# Varying an antibody against HypA

The surface this antibody covers on hydrogenase maturation factor HypA is a patchwork of helices, strands and loops. Charged side chains lie among exposed prolines and other nonpolar residues.

Target sequence: MHEFSFALNIFRVAEATAKKHNAKKITEVLLEIGELTLIVPHLLQRSFEMATKGSIAEGAKLTILITPGKVKCRECNKTSPVTITKEAQLTGLQLFDCFHCGSNNTEIIEGKKANVKNIKIQE

Starting antibody Fv: VH: QVQLVQSGAEVKKPGASVKVSCKASGYTFTQEDMHWVRQAPGQGLEWMGYIIPAYDLTKYNEKFRGKATMTSDTSASTAYMELSSLRSDDTAVYYCARLSYQILSMDYWGQGTTVTVSS VL: DIVMTQSPSTLSASVGDRVTITCKASQDILIAVAWYQQKPGKAPKLLISDADKLQSGVPSRFSGSGSGTEFTLTISSLQPDDFATYFCQQDFRRTFTFGQGTKLEIK

Heavy- and light-chain residues carry the prefixes H: and L: and are numbered sequentially along each chain. Unprefixed residues belong to HypA. Every structure and binding effect here comes from a computational prediction, with nothing measured. Each design is made from, and compared with, the best so far: the incumbent.

## 1. H:Q102Y/H:L104K

Problem: In CDR-H3, H:Q102 hydrogen-bonds to the I64 backbone, while H:L104 rests against I84, K86 and Q89. What do tyrosine and lysine do here?

Solution: Computed binding drops sharply, with no reliable pose. The new lysine may repel K86, though either change could be responsible.

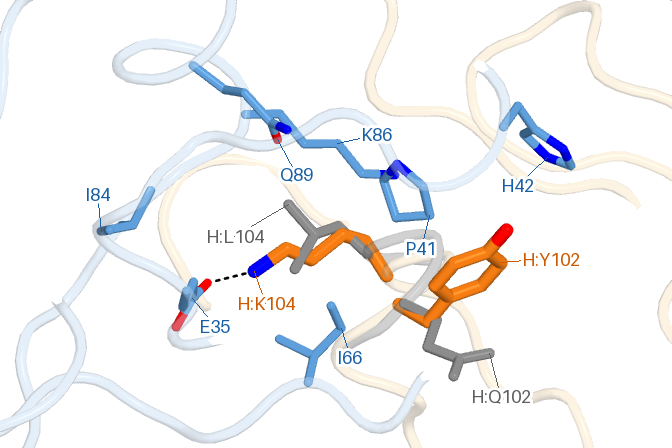
H:Q102Y/H:L104K near I66, I84, K86 and Q89, with old side chains gray, new ones orange and target residues blue. In every panel, a dashed line is a polar contact in that particular model; the description keeps to bonds found in a majority of the models.

## 2. H:I52W

Problem: H:I52 in CDR-H2 touches P81 and F99. How does a much larger tryptophan fare?

Solution: Computed binding holds level, so the incumbent stays. The ring keeps P81 and exchanges F99 for V82 and T83, apparently an even trade.

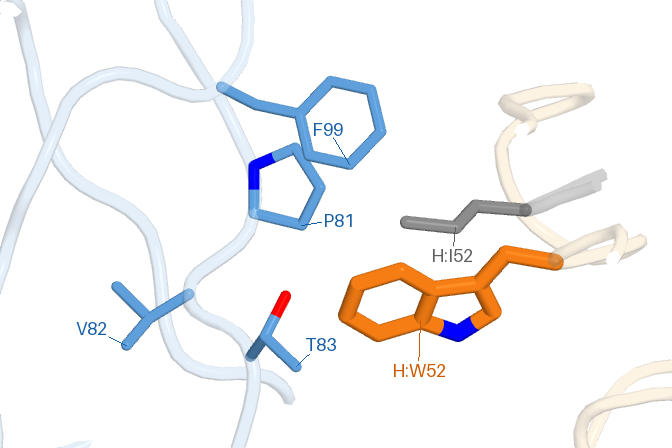
H:I52W with P81, V82, T83 and F99.

## 3. H:Y55F/L:A32L

Problem: H:Y55 in CDR-H2 lies against K70 and P81, and L:A32 in CDR-L1 against K86. What if one loses its hydroxyl and the other grows to leucine?

Solution: Computed binding goes far down, and the antibody's placement becomes uncertain. Leucine may crowd K86, but the missing hydroxyl could also matter.

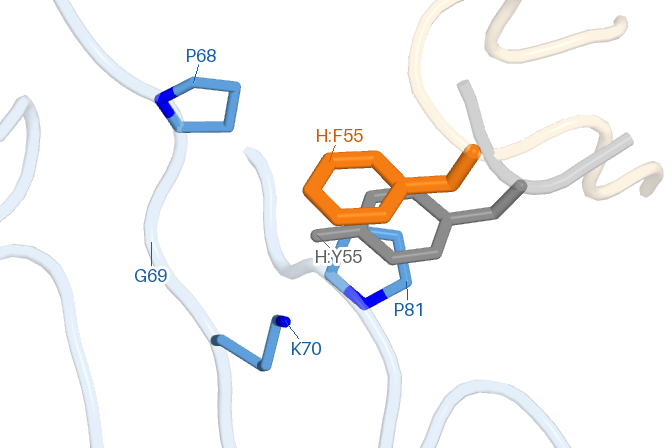
H:Y55F near K70 and P81.

## 4. L:I31G/L:A32L

Problem: In CDR-L1, L:I31 contacts L90 and L:A32 contacts K86. What happens with glycine and leucine in their places?

Solution: The result is a steep fall in computed binding, without a dependable structure. This design shares L:A32L with the previous one, making leucine the suspect, although it is never tested alone.

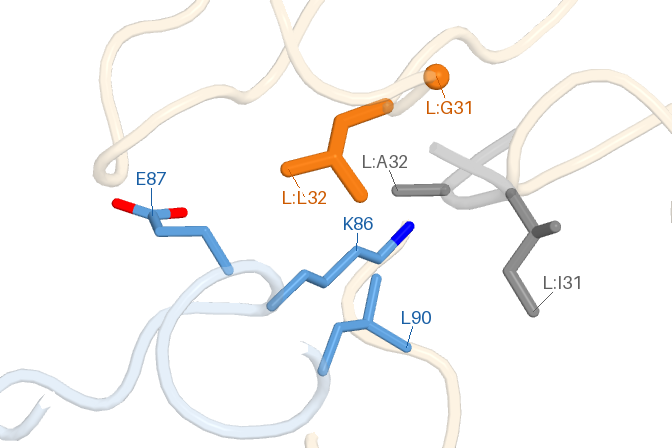
L:I31G/L:A32L with K86, E87 and L90.

## 5. L:L30T

Problem: L:L30, also in CDR-L1, leans on L90. What does a smaller, more polar threonine do?

Solution: Computed binding goes down. The pose is too uncertain to read, but threonine probably covers the greasy L90 less well than leucine.

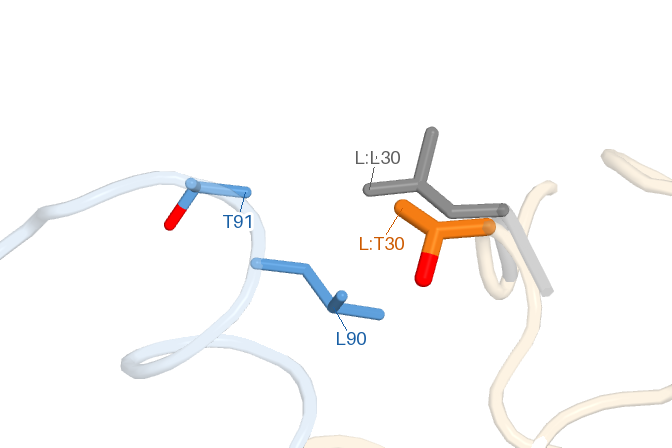
L:L30T overlaid on the incumbent's pose, near L90 and T91.

## 6. H:Y55W

Problem: H:Y55 meets K70 and P81 with a single ring. How does tryptophan's double ring compare?

Solution: Computed binding goes up, and this design becomes the incumbent. H:W55 keeps both contacts and adds T79 and S80, suggesting that a broader flat face covers this strand more fully.

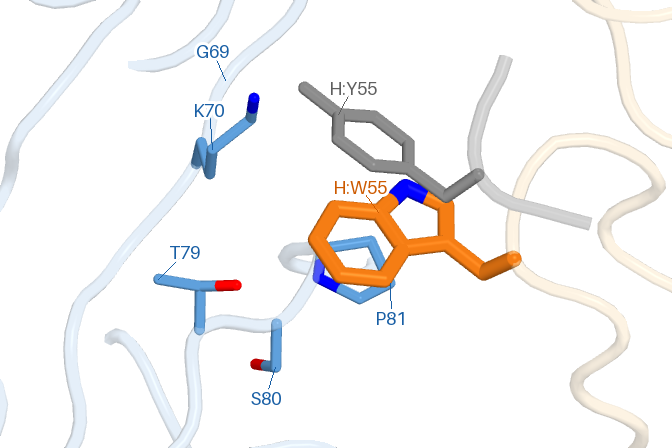
H:Y55W with K70, T79, S80 and P81.

## 7. L:D52S

Problem: L:D52 in CDR-L2 has no lasting contact with HypA. Does swapping its charge for a hydroxyl matter?

Solution: Computed binding is essentially unchanged, and aspartate stays. Serine also finds no steady partner, which likely explains the indifference.

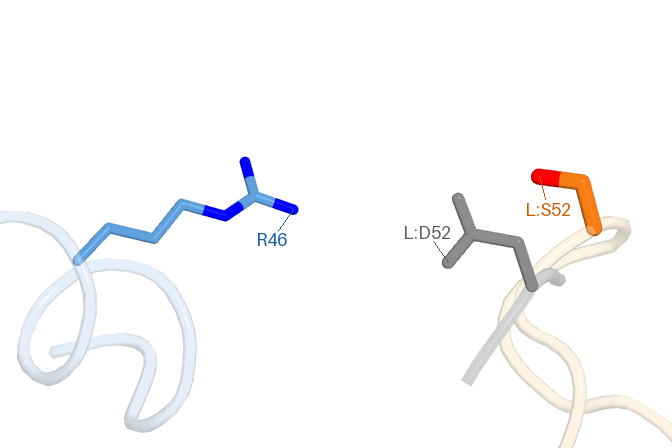
L:D52S shown with R46.

## 8. L:D91R/L:R94Y

Problem: In CDR-L3, L:D91 forms a salt bridge with K86, while L:R94 touches T83 and hydrogen-bonds to the I64-distant backbone of I84. What follows from substituting arginine and tyrosine?

Solution: Computed binding plunges, leaving no trustworthy pose. Reversing the charge beside K86 is a plausible cause, though losing the L:R94 hydrogen bond may contribute.

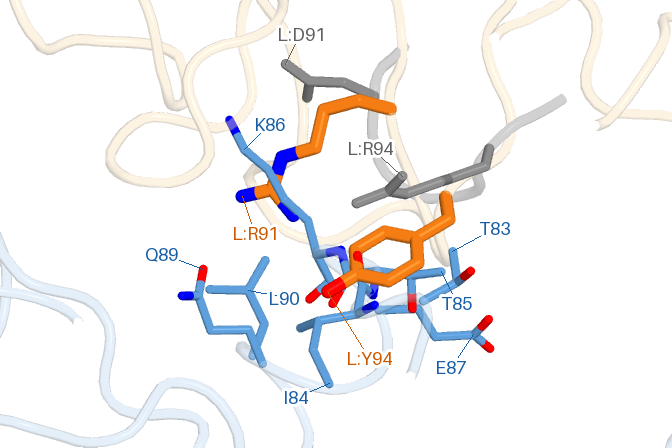
L:D91R/L:R94Y overlaid on the incumbent's pose, near T83, I84 and K86.

## 9. L:K53Y

Problem: L:K53 in CDR-L2 sits against the target's H42. What happens when tyrosine takes over?

Solution: Computed binding rises sharply, giving a new incumbent. Tyrosine also contacts H42, and a neutral side chain may suit that histidine better than a positive one. Elsewhere, H:Y101 regains its contact with I66 and H:Q102 its bond to the I64 backbone, so the benefit may not be wholly local.

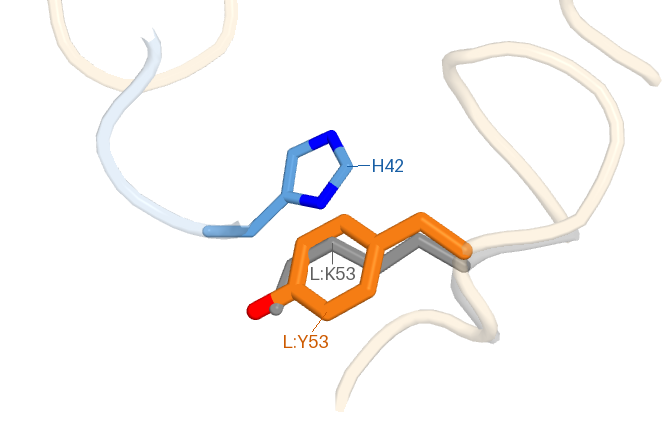
L:K53Y beside H42.

## 10. H:T58A/H:Y101R

Problem: H:T58 in CDR-H2 only grazes F99, while H:Y101 in CDR-H3 rests on I66 and P68. How do alanine and arginine compare?

Solution: Up goes computed binding, and both changes join the incumbent. H:R101 keeps those contacts and adds a salt bridge to E35, while H:A58 remains marginal. Arginine is the likelier contributor, since its long stem can pack while its tip pairs with the acid, but neither change is tested separately.

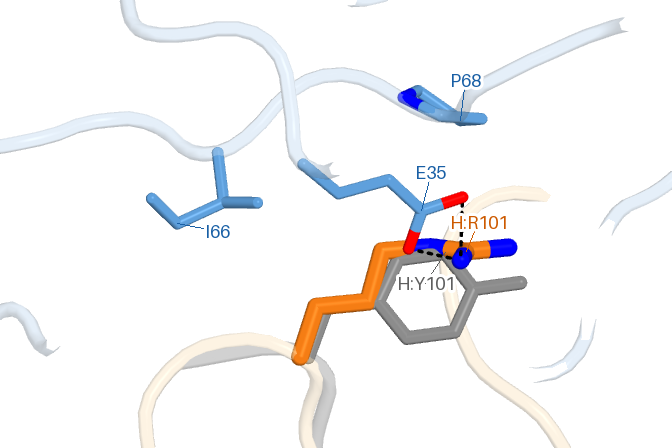
H:Y101R with E35, I66 and P68.

## 11. L:D50Y/L:Y53T

Problem: In CDR-L2, L:D50 forms a salt bridge with K86 and hydrogen-bonds to H42, which L:Y53 also touches. What do tyrosine and threonine bring?

Solution: Computed binding stays about level, and the incumbent stands. L:Y50 contacts V40, H42 and K86 and hydrogen-bonds to Q89, while L:T53 hydrogen-bonds to H42. These interactions may offset the lost salt bridge.

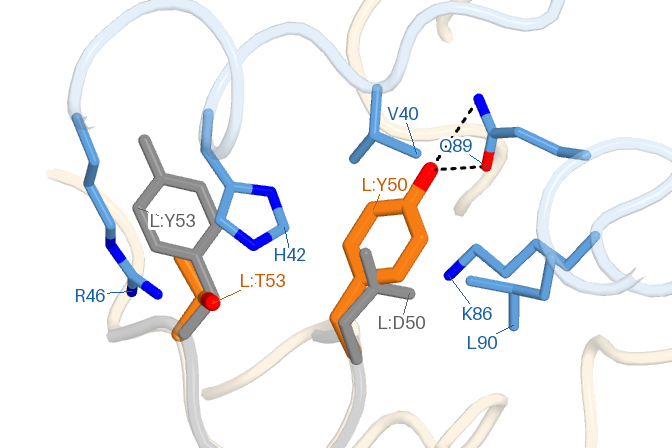
L:D50Y/L:Y53T with V40, H42, K86 and Q89.

## 12. H:Q31Y/L:S49W

Problem: H:Q31 in CDR-H1 contacts P68, and framework residue L:S49 just brushes K86. What if both become aromatic?

Solution: Computed binding declines. H:Y31 reaches L65, T67 and P68, and L:W49 meets H42. That histidine gains a hydrogen bond from L:Y53 but loses contact with L:D50. Tryptophan may disturb this corner, though the contacts do not settle the cause.

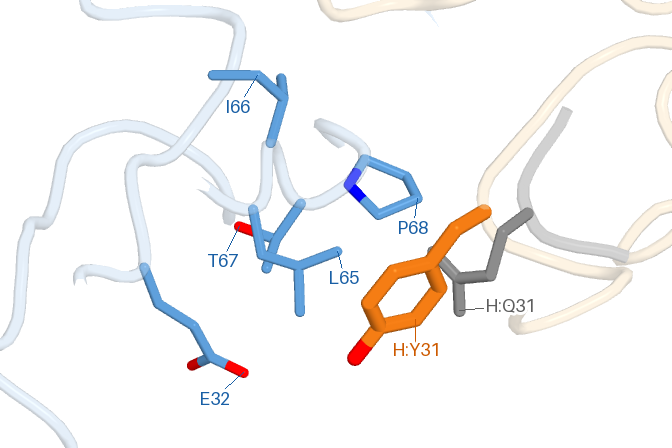
H:Q31Y with L65, T67 and P68.

## 13. L:I31G

Problem: L:I31 lies against L90. What does glycine do when L:A32 is left alone?

Solution: Computed binding hardly moves, and isoleucine stays. Glycine nearly loses touch with L90, so this contact seems dispensable. That points further toward L:A32L in design 4, although the background now differs.

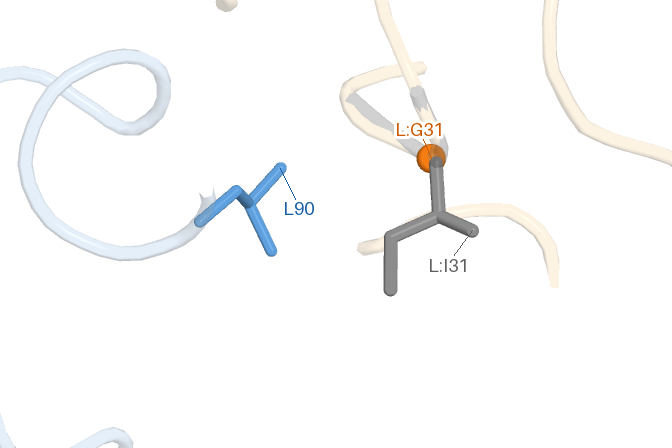
L:I31G beside L90.

## 14. H:S105R/L:D91S

Problem: K86 takes a hydrogen bond from H:S105 in CDR-H3 and a salt bridge from L:D91. How does it respond to arginine and serine?

Solution: Computed binding falls a long way. H:R105 places positive charge near K86, and L:S91 scarcely reaches it. Repulsion and the lost salt bridge probably outweigh a new bridge between L:R94 and D97.

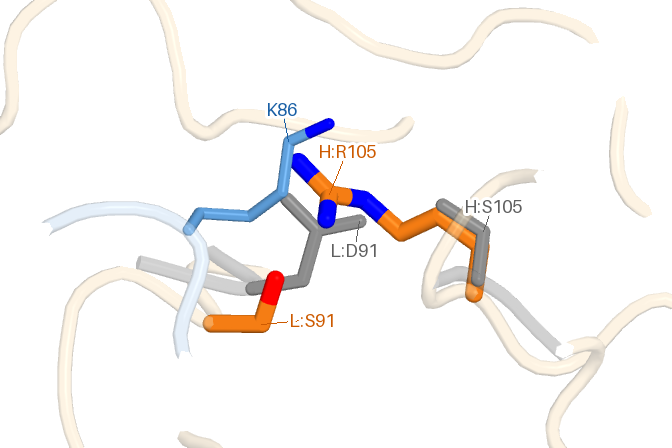
H:S105R/L:D91S around K86.

## 15. L:F92M

Problem: L:F92 in CDR-L3 rests on E87, and their backbones share a hydrogen bond. What does methionine change?

Solution: There is no real shift in computed binding, and phenylalanine remains. Methionine keeps both interactions and adds a backbone bond to K86. This position likely works through its main chain.

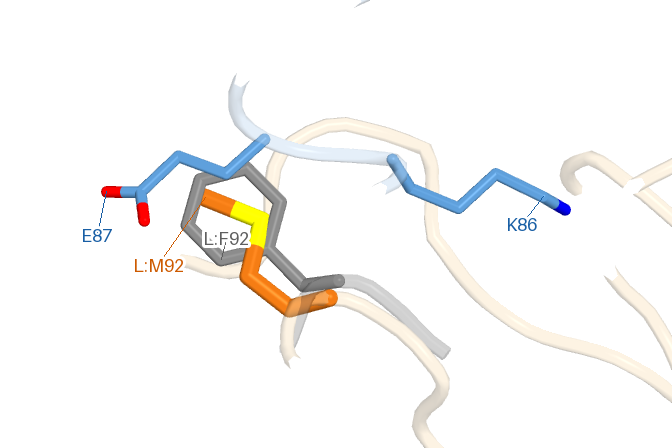
L:F92M with K86 and E87.

## 16. H:I52V

Problem: H:I52 contacts P81 and F99. What happens with valine, one carbon smaller?

Solution: Computed binding is much the same, so the incumbent is retained. Valine reaches both partners, and together with design 2 this suggests that nonpolar residues of various sizes fit.

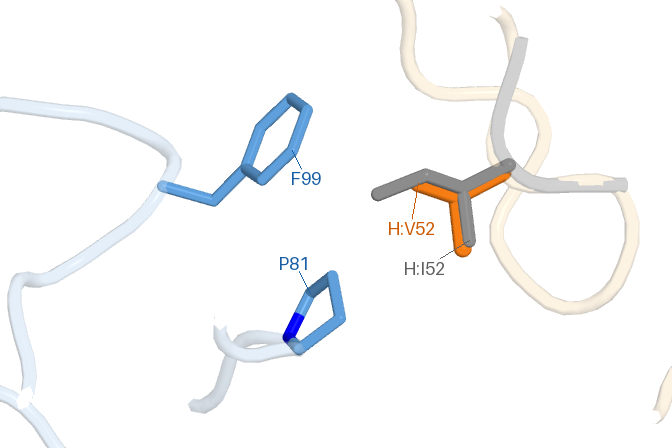
H:I52V with P81 and F99.

## What HypA wants from a binder

The best overall is design 10, which carries H:Y55W/H:T58A/H:Y101R/L:K53Y. Its computed binding is far above that of the start.

Final sequence: VH: QVQLVQSGAEVKKPGASVKVSCKASGYTFTQEDMHWVRQAPGQGLEWMGYIIPAWDLAKYNEKFRGKATMTSDTSASTAYMELSSLRSDDTAVYYCARLSRQILSMDYWGQGTTVTVSS VL: DIVMTQSPSTLSASVGDRVTITCKASQDILIAVAWYQQKPGKAPKLLISDADYLQSGVPSRFSGSGSGTEFTLTISSLQPDDFATYFCQQDFRRTFTFGQGTKLEIK

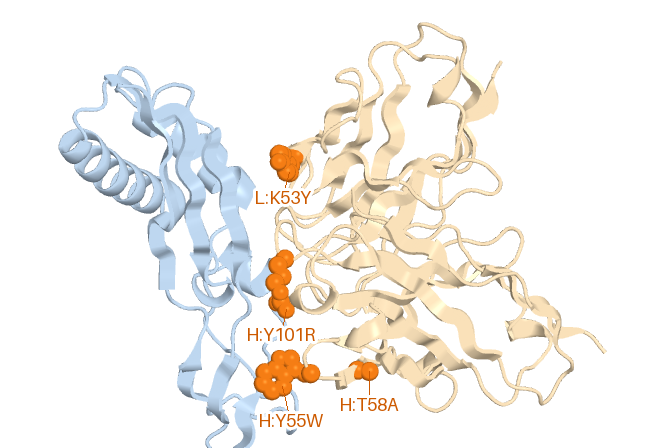
The final complex, with HypA pale blue, the antibody pale orange and side chains that differ from the start as orange spheres.

The predictions favor an acidic, polar pocket around K86, formed by L:D91, L:D50 and H:S105 and flanked by small L:A32 and nonpolar H:L104. Of these, L:D50 appears replaceable by tyrosine, at least alongside L:Y53T.

Beyond that pocket, they favor a broad aromatic at H:55 over T79 to P81, a neutral residue such as tyrosine at L:53 against H42, and leucine at L:30 against L90. Arginine at H:101, facing E35, is probably preferred too. H:52, L:31, L:52 and L:92 tolerate the substitutions tried.

The things to avoid appear to be positive charge near K86, bulk at L:32, a small polar residue at L:30, and the pairing H:Q31Y/L:S49W. The warnings about charge and bulk rest on paired changes, but every design carrying either shows a large drop in computed binding.